# Minibinder recognition of a deazaflavin-dependent oxidoreductase

The target was a deazaflavin-dependent oxidoreductase of the nitroreductase family, from Streptomycetaceae.

Target sequence: MSEATERVERNQLVINQFRANGGVLGGGGLPMLLLTTTGARTGRRLTSPMAYATDGDRLIVFAANGGRPQNPNWLHNLRAAPDAHVEVGTDSFDVRATITEGAERDRLWAAQLRTAPFFADFQARAGRTIPVVALTRV

Starting binder: ETVFELMDKYFDDDGSEEYLFVLFMEKAYELGLKSDEDKFKLLKEMYKEDPEAQSKAMKEVIKAYDKR

Computed backbone of the complex, before any changes:
Amino acid sequence: MSEATERVERNQLVINQFRANGGVLGGGGLPMLLLTTTGARTGRRLTSPMAYATDGDRLIVFAANGGRPQNPNWLHNLRAAPDAHVEVGTDSFDVRATITEGAERDRLWAAQLRTAPFFADFQARAGRTIPVVALTRV
Amino acid sequence: ETVFELMDKYFDDDGSEEYLFVLFMEKAYELGLKSDEDKFKLLKEMYKEDPEAQSKAMKEVIKAYDKR
Repeated sequence: MSEATERVERNQLVINQFRANGGVLGGGGLPMLLLTTTGARTGRRLTSPMAYATDGDRLIVFAANGGRPQNPNWLHNLRAAPDAHVEVGTDSFDVRATITEGAERDRLWAAQLRTAPFFADFQARAGRTIPVVALTRV
Repeated sequence: ETVFELMDKYFDDDGSEEYLFVLFMEKAYELGLKSDEDKFKLLKEMYKEDPEAQSKAMKEVIKAYDKR
């Protein structure tokens, strides 16, 4: 079995668990969503589970990539194609992504640190400013 | 290599496994774990108990750490 095939099968198992558990991963700790982006080069869809926060009507996601120095592929996908799809709880809807900047980015990052202080460790390890992305329902 | 360095090495970069870093860090933070060995014990427990953590990448991290 190829690495690509195994990765797809594993990803599908996580997606199935998310849906079977009413949108919960990891026993109901931090809230999680599924974000589906379109590959910039391939046109292929990539579904990525991730923690999110809320800011008014917007969902906020963090391109921390576990504190790795590289941005995750889903961020690169959003830069090329900012229309995406989310699953939150049992809801499913389309969104438009905006990469936040400046004071708005810093406010959203600070809010995340208040509820999930360990994100500071991701920032320390990354050696880059972790992008903060706002998702607006379309 | 530390637990985090091994996770960095074996987890893919497309975002499909990024959530495992968050799950792990949340639990480690809640438990106040300081040493790398205590963090590794947590990782093994998560692999054993949590279906979301039962990935090939997690298994490779555990296997590599045990070889140290």

All structures and binding outcomes here were computed, and none was measured.

## The binder's loops and the target's Asn65

The first candidate changed binder Phe4 to Trp in helix 1, with Asp13 to His and Glu52 to Gln in the loops. Predicted binding worsened. Trp4 added contact with target Gly67, but His13 exchanged a backbone hydrogen bond with target Asn73 for a bond to Arg68. Gln52 no longer bonded to target Gly26, and binder Asp8 lost its salt bridge to target Arg125. No mutation could be blamed individually.

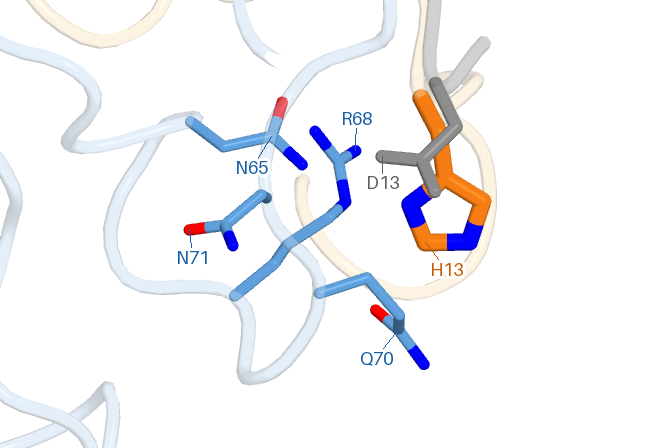
Asp13 to His, with the old side chain gray, the new one orange, and target Asn65, Arg68, Gln70 and Asn71 blue. Only one of the repeated predictions is pictured each time, with dashes for its possible hydrogen bonds; the discussion ignores those that don't recur across predictions.

The Glu18 to Ala variant, altered in helix 2, was predicted to bind worse. Glutamate had hydrogen-bonded to target Trp74 and the Asn65 backbone, whereas alanine merely rested against Asn65. In this setting, those bonds plausibly mattered.

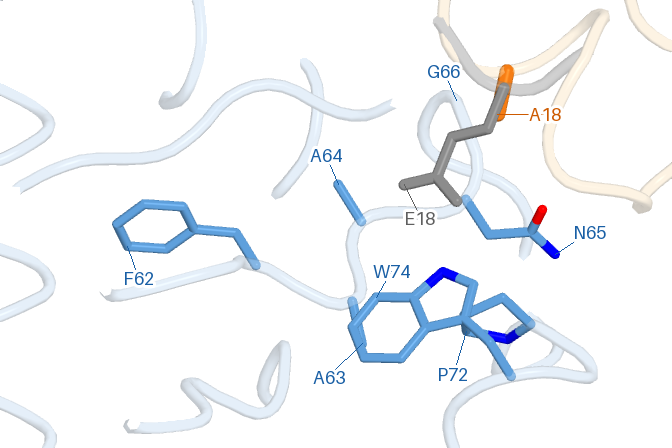
Glu18 to Ala, near target Asn65, Gly66 and Trp74.

With Glu52 to Ser alone, modelled binding improved. Serine gave up the bond to target Gly26 and only grazed the surface, while neighbouring binder Pro51 settled against target Gln17. A small, neutral residue may have let this loop sit more comfortably. This became the working design.

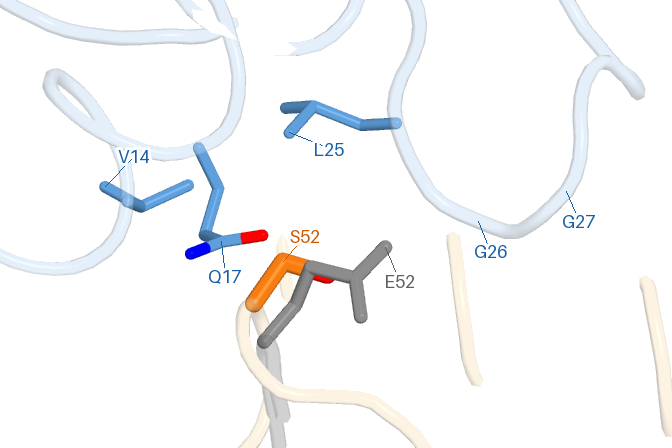
Glu52 to Ser, beside target Val14, Gln17, Leu25 and Gly26.

## Near the target's Arg10 and Gln17

The loop mutation Glu17 to Ala was predicted to make the binder far less potent than the working design. Glu17 had formed a salt bridge with target Arg10 in the starting complex, but had no stable partner in the working design, and alanine only brushed target Arg68. Local contacts did not explain so large a decline.

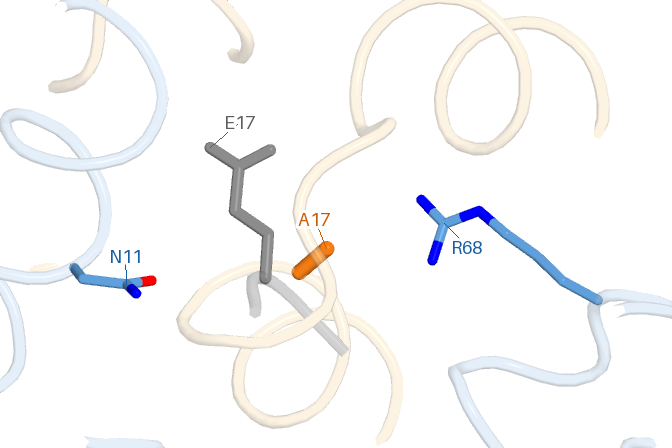
Glu17 to Ala, with target Asn11 and Arg68.

The Pro51 to Val variant was essentially unchanged in computed binding. Valine lost this loop's contact with target Gln17, suggesting that the contact contributed little. Proline was retained.

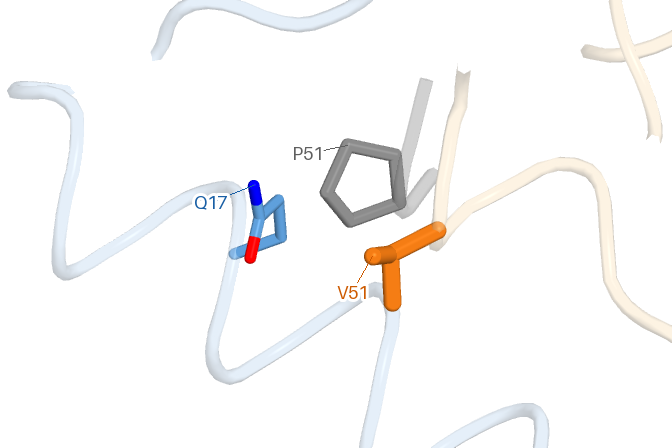
Pro51 to Val, near target Gln17.

For Ser16 to Tyr, in a loop, the predicted verdict was much worse binding. Serine had lightly touched target Asn11 and Pro49, while tyrosine lay against Arg10, Asn11 and Val14. Binder Asp12 and Asp14 lost contacts with target arginines, so the bulky ring may have displaced the loop.

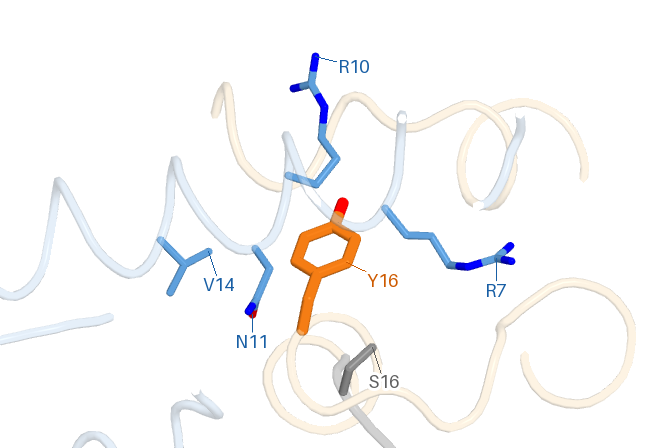
Ser16 to Tyr, among target Arg7, Arg10, Asn11 and Val14.

## Helix 2 and its flanking loops

A candidate combining Asp13 to Pro with Met25 to Ser and Glu30 to Gln, the latter two in helix 2, was expected to bind about equally well. Pro13 made a backbone hydrogen bond to target Asn65. Ser25 lost methionine's contact with target Asp121 but still met Phe118 and Phe122, so a long side chain seemed unnecessary. Position 30 had no lasting contact either way. The working design stayed.

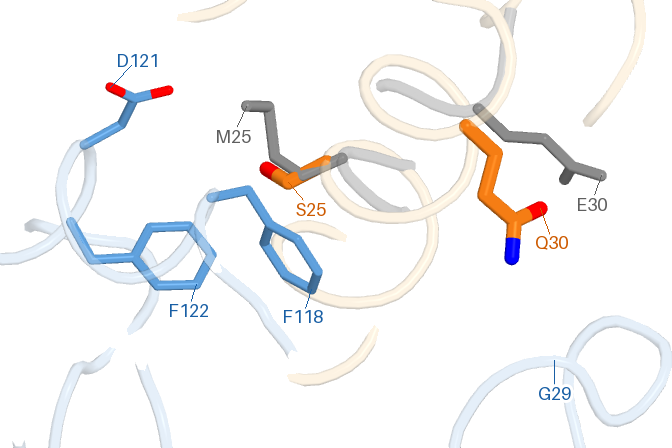
Met25 to Ser and Glu30 to Gln, with target Gly29, Phe118, Asp121 and Phe122.

With Glu18 to Ala, Leu23 to Met in helix 2 and Lys56 to Pro in helix 4, predicted binding improved. Ala18 again gave up the bond to target Asn65, but this time the backbone of binder Asp13 bonded to that residue, perhaps compensating. Met23 touched target Gly26 and Met32 more lightly than leucine had, and Pro56 gained contact with target Arg10. All three entered the working design, including a mutation that had been unfavorable alone.

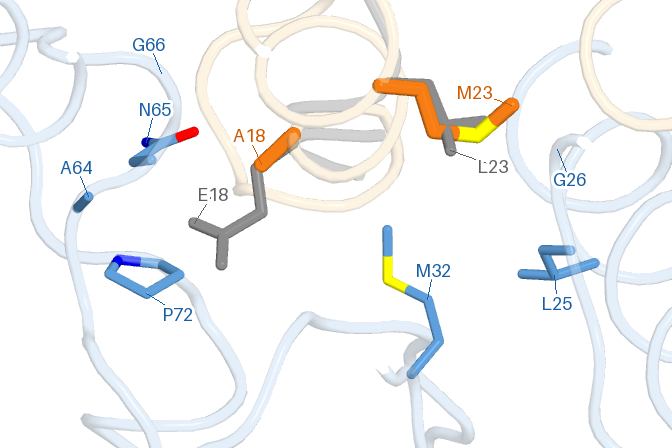
Glu18 to Ala and Leu23 to Met, with target Gly26, Met32 and Asn65.

Together, Glu17 to Trp, Tyr29 to Asp in helix 2 and Ser55 to Gln in a loop left the binder far less potent in the prediction. Trp17 abandoned a salt bridge with target Arg10 to lie against Asn65, Gly66 and Arg68. Asp29 scarcely reached target Pro117 and Phe118, a nonpolar surface better suited to tyrosine's ring. Gln55 kept serine's contact with target Arg10. Either loss could have contributed.

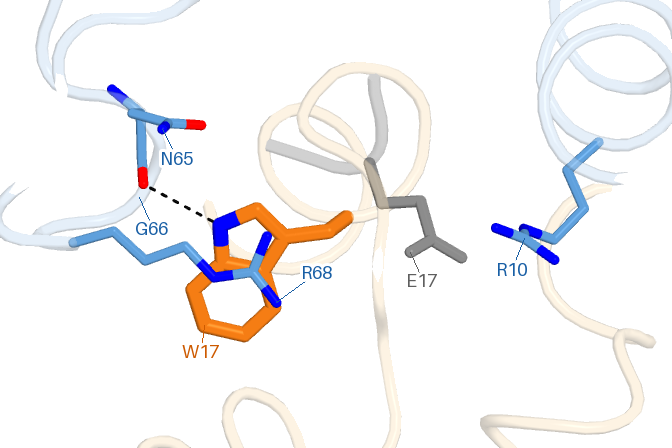
Glu17 to Trp, with target Arg10, Asn65, Gly66 and Arg68.

The variant carrying Phe11 to Ser in a loop, Tyr19 to Trp in helix 2 and Met25 to Ser was severely impaired in modelled binding. Ser11 lost the backbone bond to target Arg68. Trp19 kept contact with target Val14 and Pro49 and bonded to Asn11. Ser25 still met target Phe118 and Phe122, but binder Phe21 and Val22 lost contacts there, suggesting that the helix had shifted.

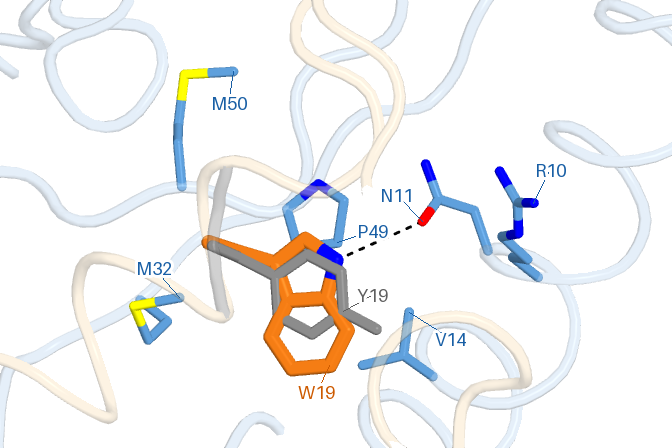
Tyr19 to Trp, near target Asn11, Val14 and Pro49.

## Around the target's Arg68

For Phe4 to Tyr, Asp12 to Ala in a loop and Met25 to Ser, the computed verdict was improved binding. Tyr4 remained against target Arg125, and Ser25 against Phe118 and Phe122. Ala12 gave up salt bridges with target Arg7 and Arg10 but preserved the backbone bond to Arg68, suggesting those bridges were dispensable. Binder Ser52 gained hydrogen bonds to target Gln17 and Gly26. The set became the working design, with the credit undivided.

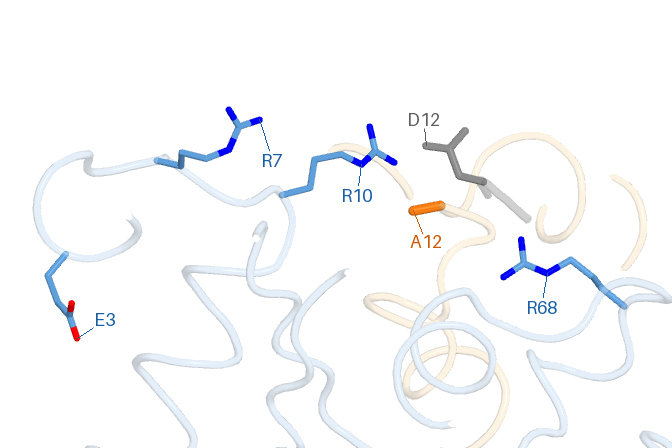
Asp12 to Ala, with target Arg7, Arg10 and Arg68.

The variant with Asp8 to Asn in helix 1, Phe21 to His in helix 2 and Pro51 to Gln was predicted to bind far worse. Neutral Asn8 could not keep the salt bridge with target Arg125. The smaller, more polar His21 retained target Gly66 and Phe122 but lost Arg68. Position 51 still only skimmed target Gln17, making the other two mutations likelier causes.

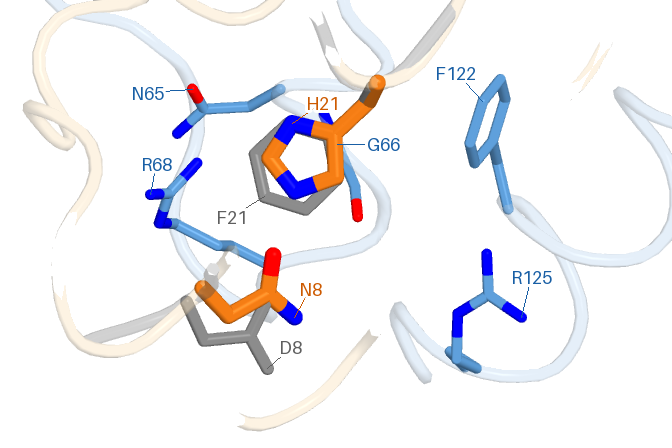
Phe21 to His and Asp8 to Asn, with target Gly66, Arg68, Phe122 and Arg125.

With the loop mutations Ala12 to Val, Ser16 to Arg and Pro51 to Glu, modelled binding fell sharply. Val12 lost the backbone bond to target Arg68, as did binder Asp8. Arg16 kept its bond to target Asn11 but pressed against Arg10 and Val14, while Glu51 reached target Leu13. As with tyrosine, bulk at position 16 may have unsettled the loop.

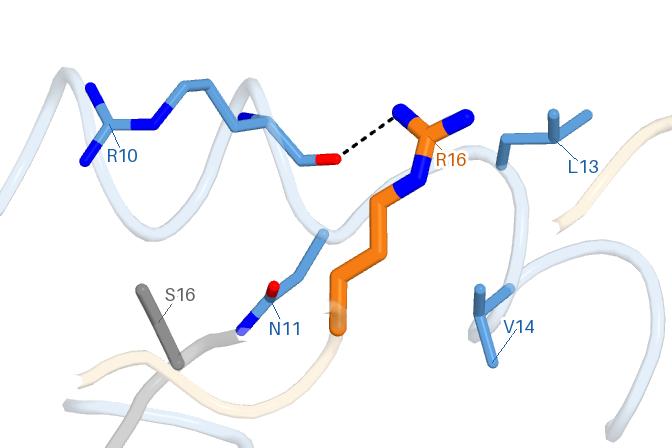
Ser16 to Arg, with the old binder laid onto the new pose, near target Arg10, Asn11 and Val14.

## The rim at the target's Leu25 and Gly26

Met23 to Phe left the binder about equally potent in the prediction. The ring lay against target Leu25 and Met32, where methionine had only brushed Met32, but binder Val22 lost contact with target Met32 and Phe119. Gain and loss may have cancelled, and methionine stayed.

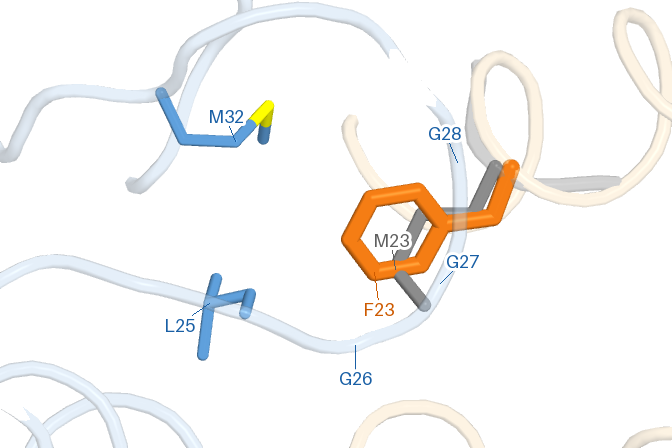
Met23 to Phe, beside target Leu25, Gly26 and Met32.

The variant combining Asp14 to Val in a loop, Ser25 to Glu and Ser52 to Leu was greatly impaired in computed binding. Val14 lost the backbone pairing with target Asn73. Glu25 gained a salt bridge with target Arg125 but sat near the like-charged Asp121, and binder Asp8 lost its own bridge to that arginine. Leu52 traded serine's hydrogen bonds for contact with target Leu13, Val14 and Gln17. Any of these could have been costly.

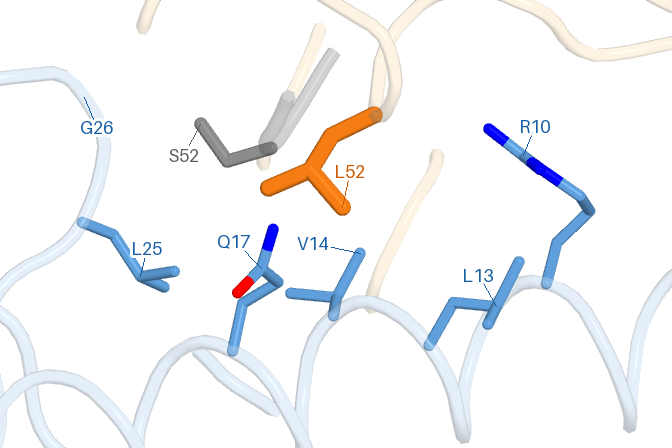
Ser52 to Leu, among target Leu13, Val14, Gln17 and Gly26.

For Glu26 to Gln in helix 2, Ser52 to Lys and Ala57 to Thr in helix 4, the predicted verdict was much weaker binding. Gln26 kept contact with target Phe118 but lost the bond to the Leu30 backbone. Lys52 lay along target Leu25 and Gly26 without serine's hydrogen bonds, and position 57 remained marginal. The lost bonds offered a plausible explanation.

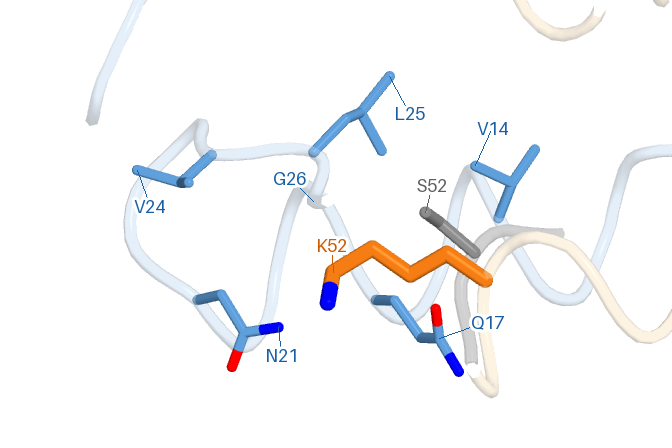
Ser52 to Lys, near target Gln17, Leu25 and Gly26.

## What the target asks of a binder

The best design carried Tyr4, Ala12, Ala18, Met23, Ser25, Ser52 and Pro56. It was predicted to bind far better than the starting binder, with a confidently modelled interface.

Final binder: ETVYELMDKYFADDGSEAYLFVMFSEKAYELGLKSDEDKFKLLKEMYKEDPSAQSPAMKEVIKAYDKR

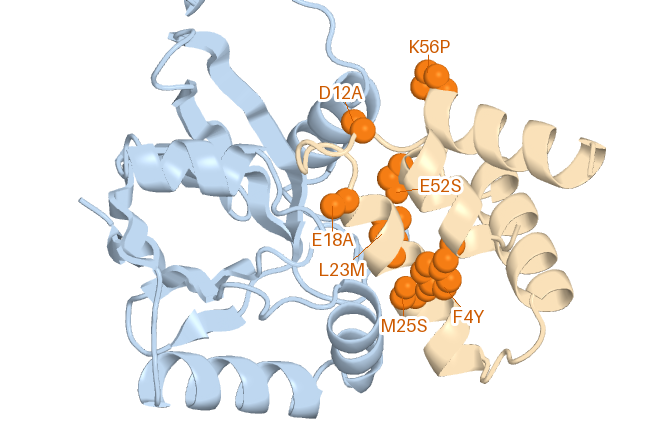
The final complex, with the target pale blue, the binder pale orange and the changed side chains as orange spheres.

The predictions favored a binder whose helix 2 covered the target's nonpolar surfaces: Tyr19 against Val14 and Pro49, and Phe21, Val22 and Tyr29 around the target's Phe118 and Phe122. They also favored a loop at binder positions 11 to 16 whose backbone bonded to target Arg68, Asn65, Asn73 and Asn11. Acidic binder residues Asp8, Glu17 and Glu26 suited target Arg125, Arg10 and the Leu30 backbone, respectively.

Small side chains were preferred at binder positions 16 and 52, and accommodated at 12, 18 and 25 alongside other mutations. The clearest things to avoid were bulk at 16 and removal of Glu17. Evidence from combined mutations also argued against polar replacements for the aromatic rings, long side chains at 52 and an acid near target Asp121.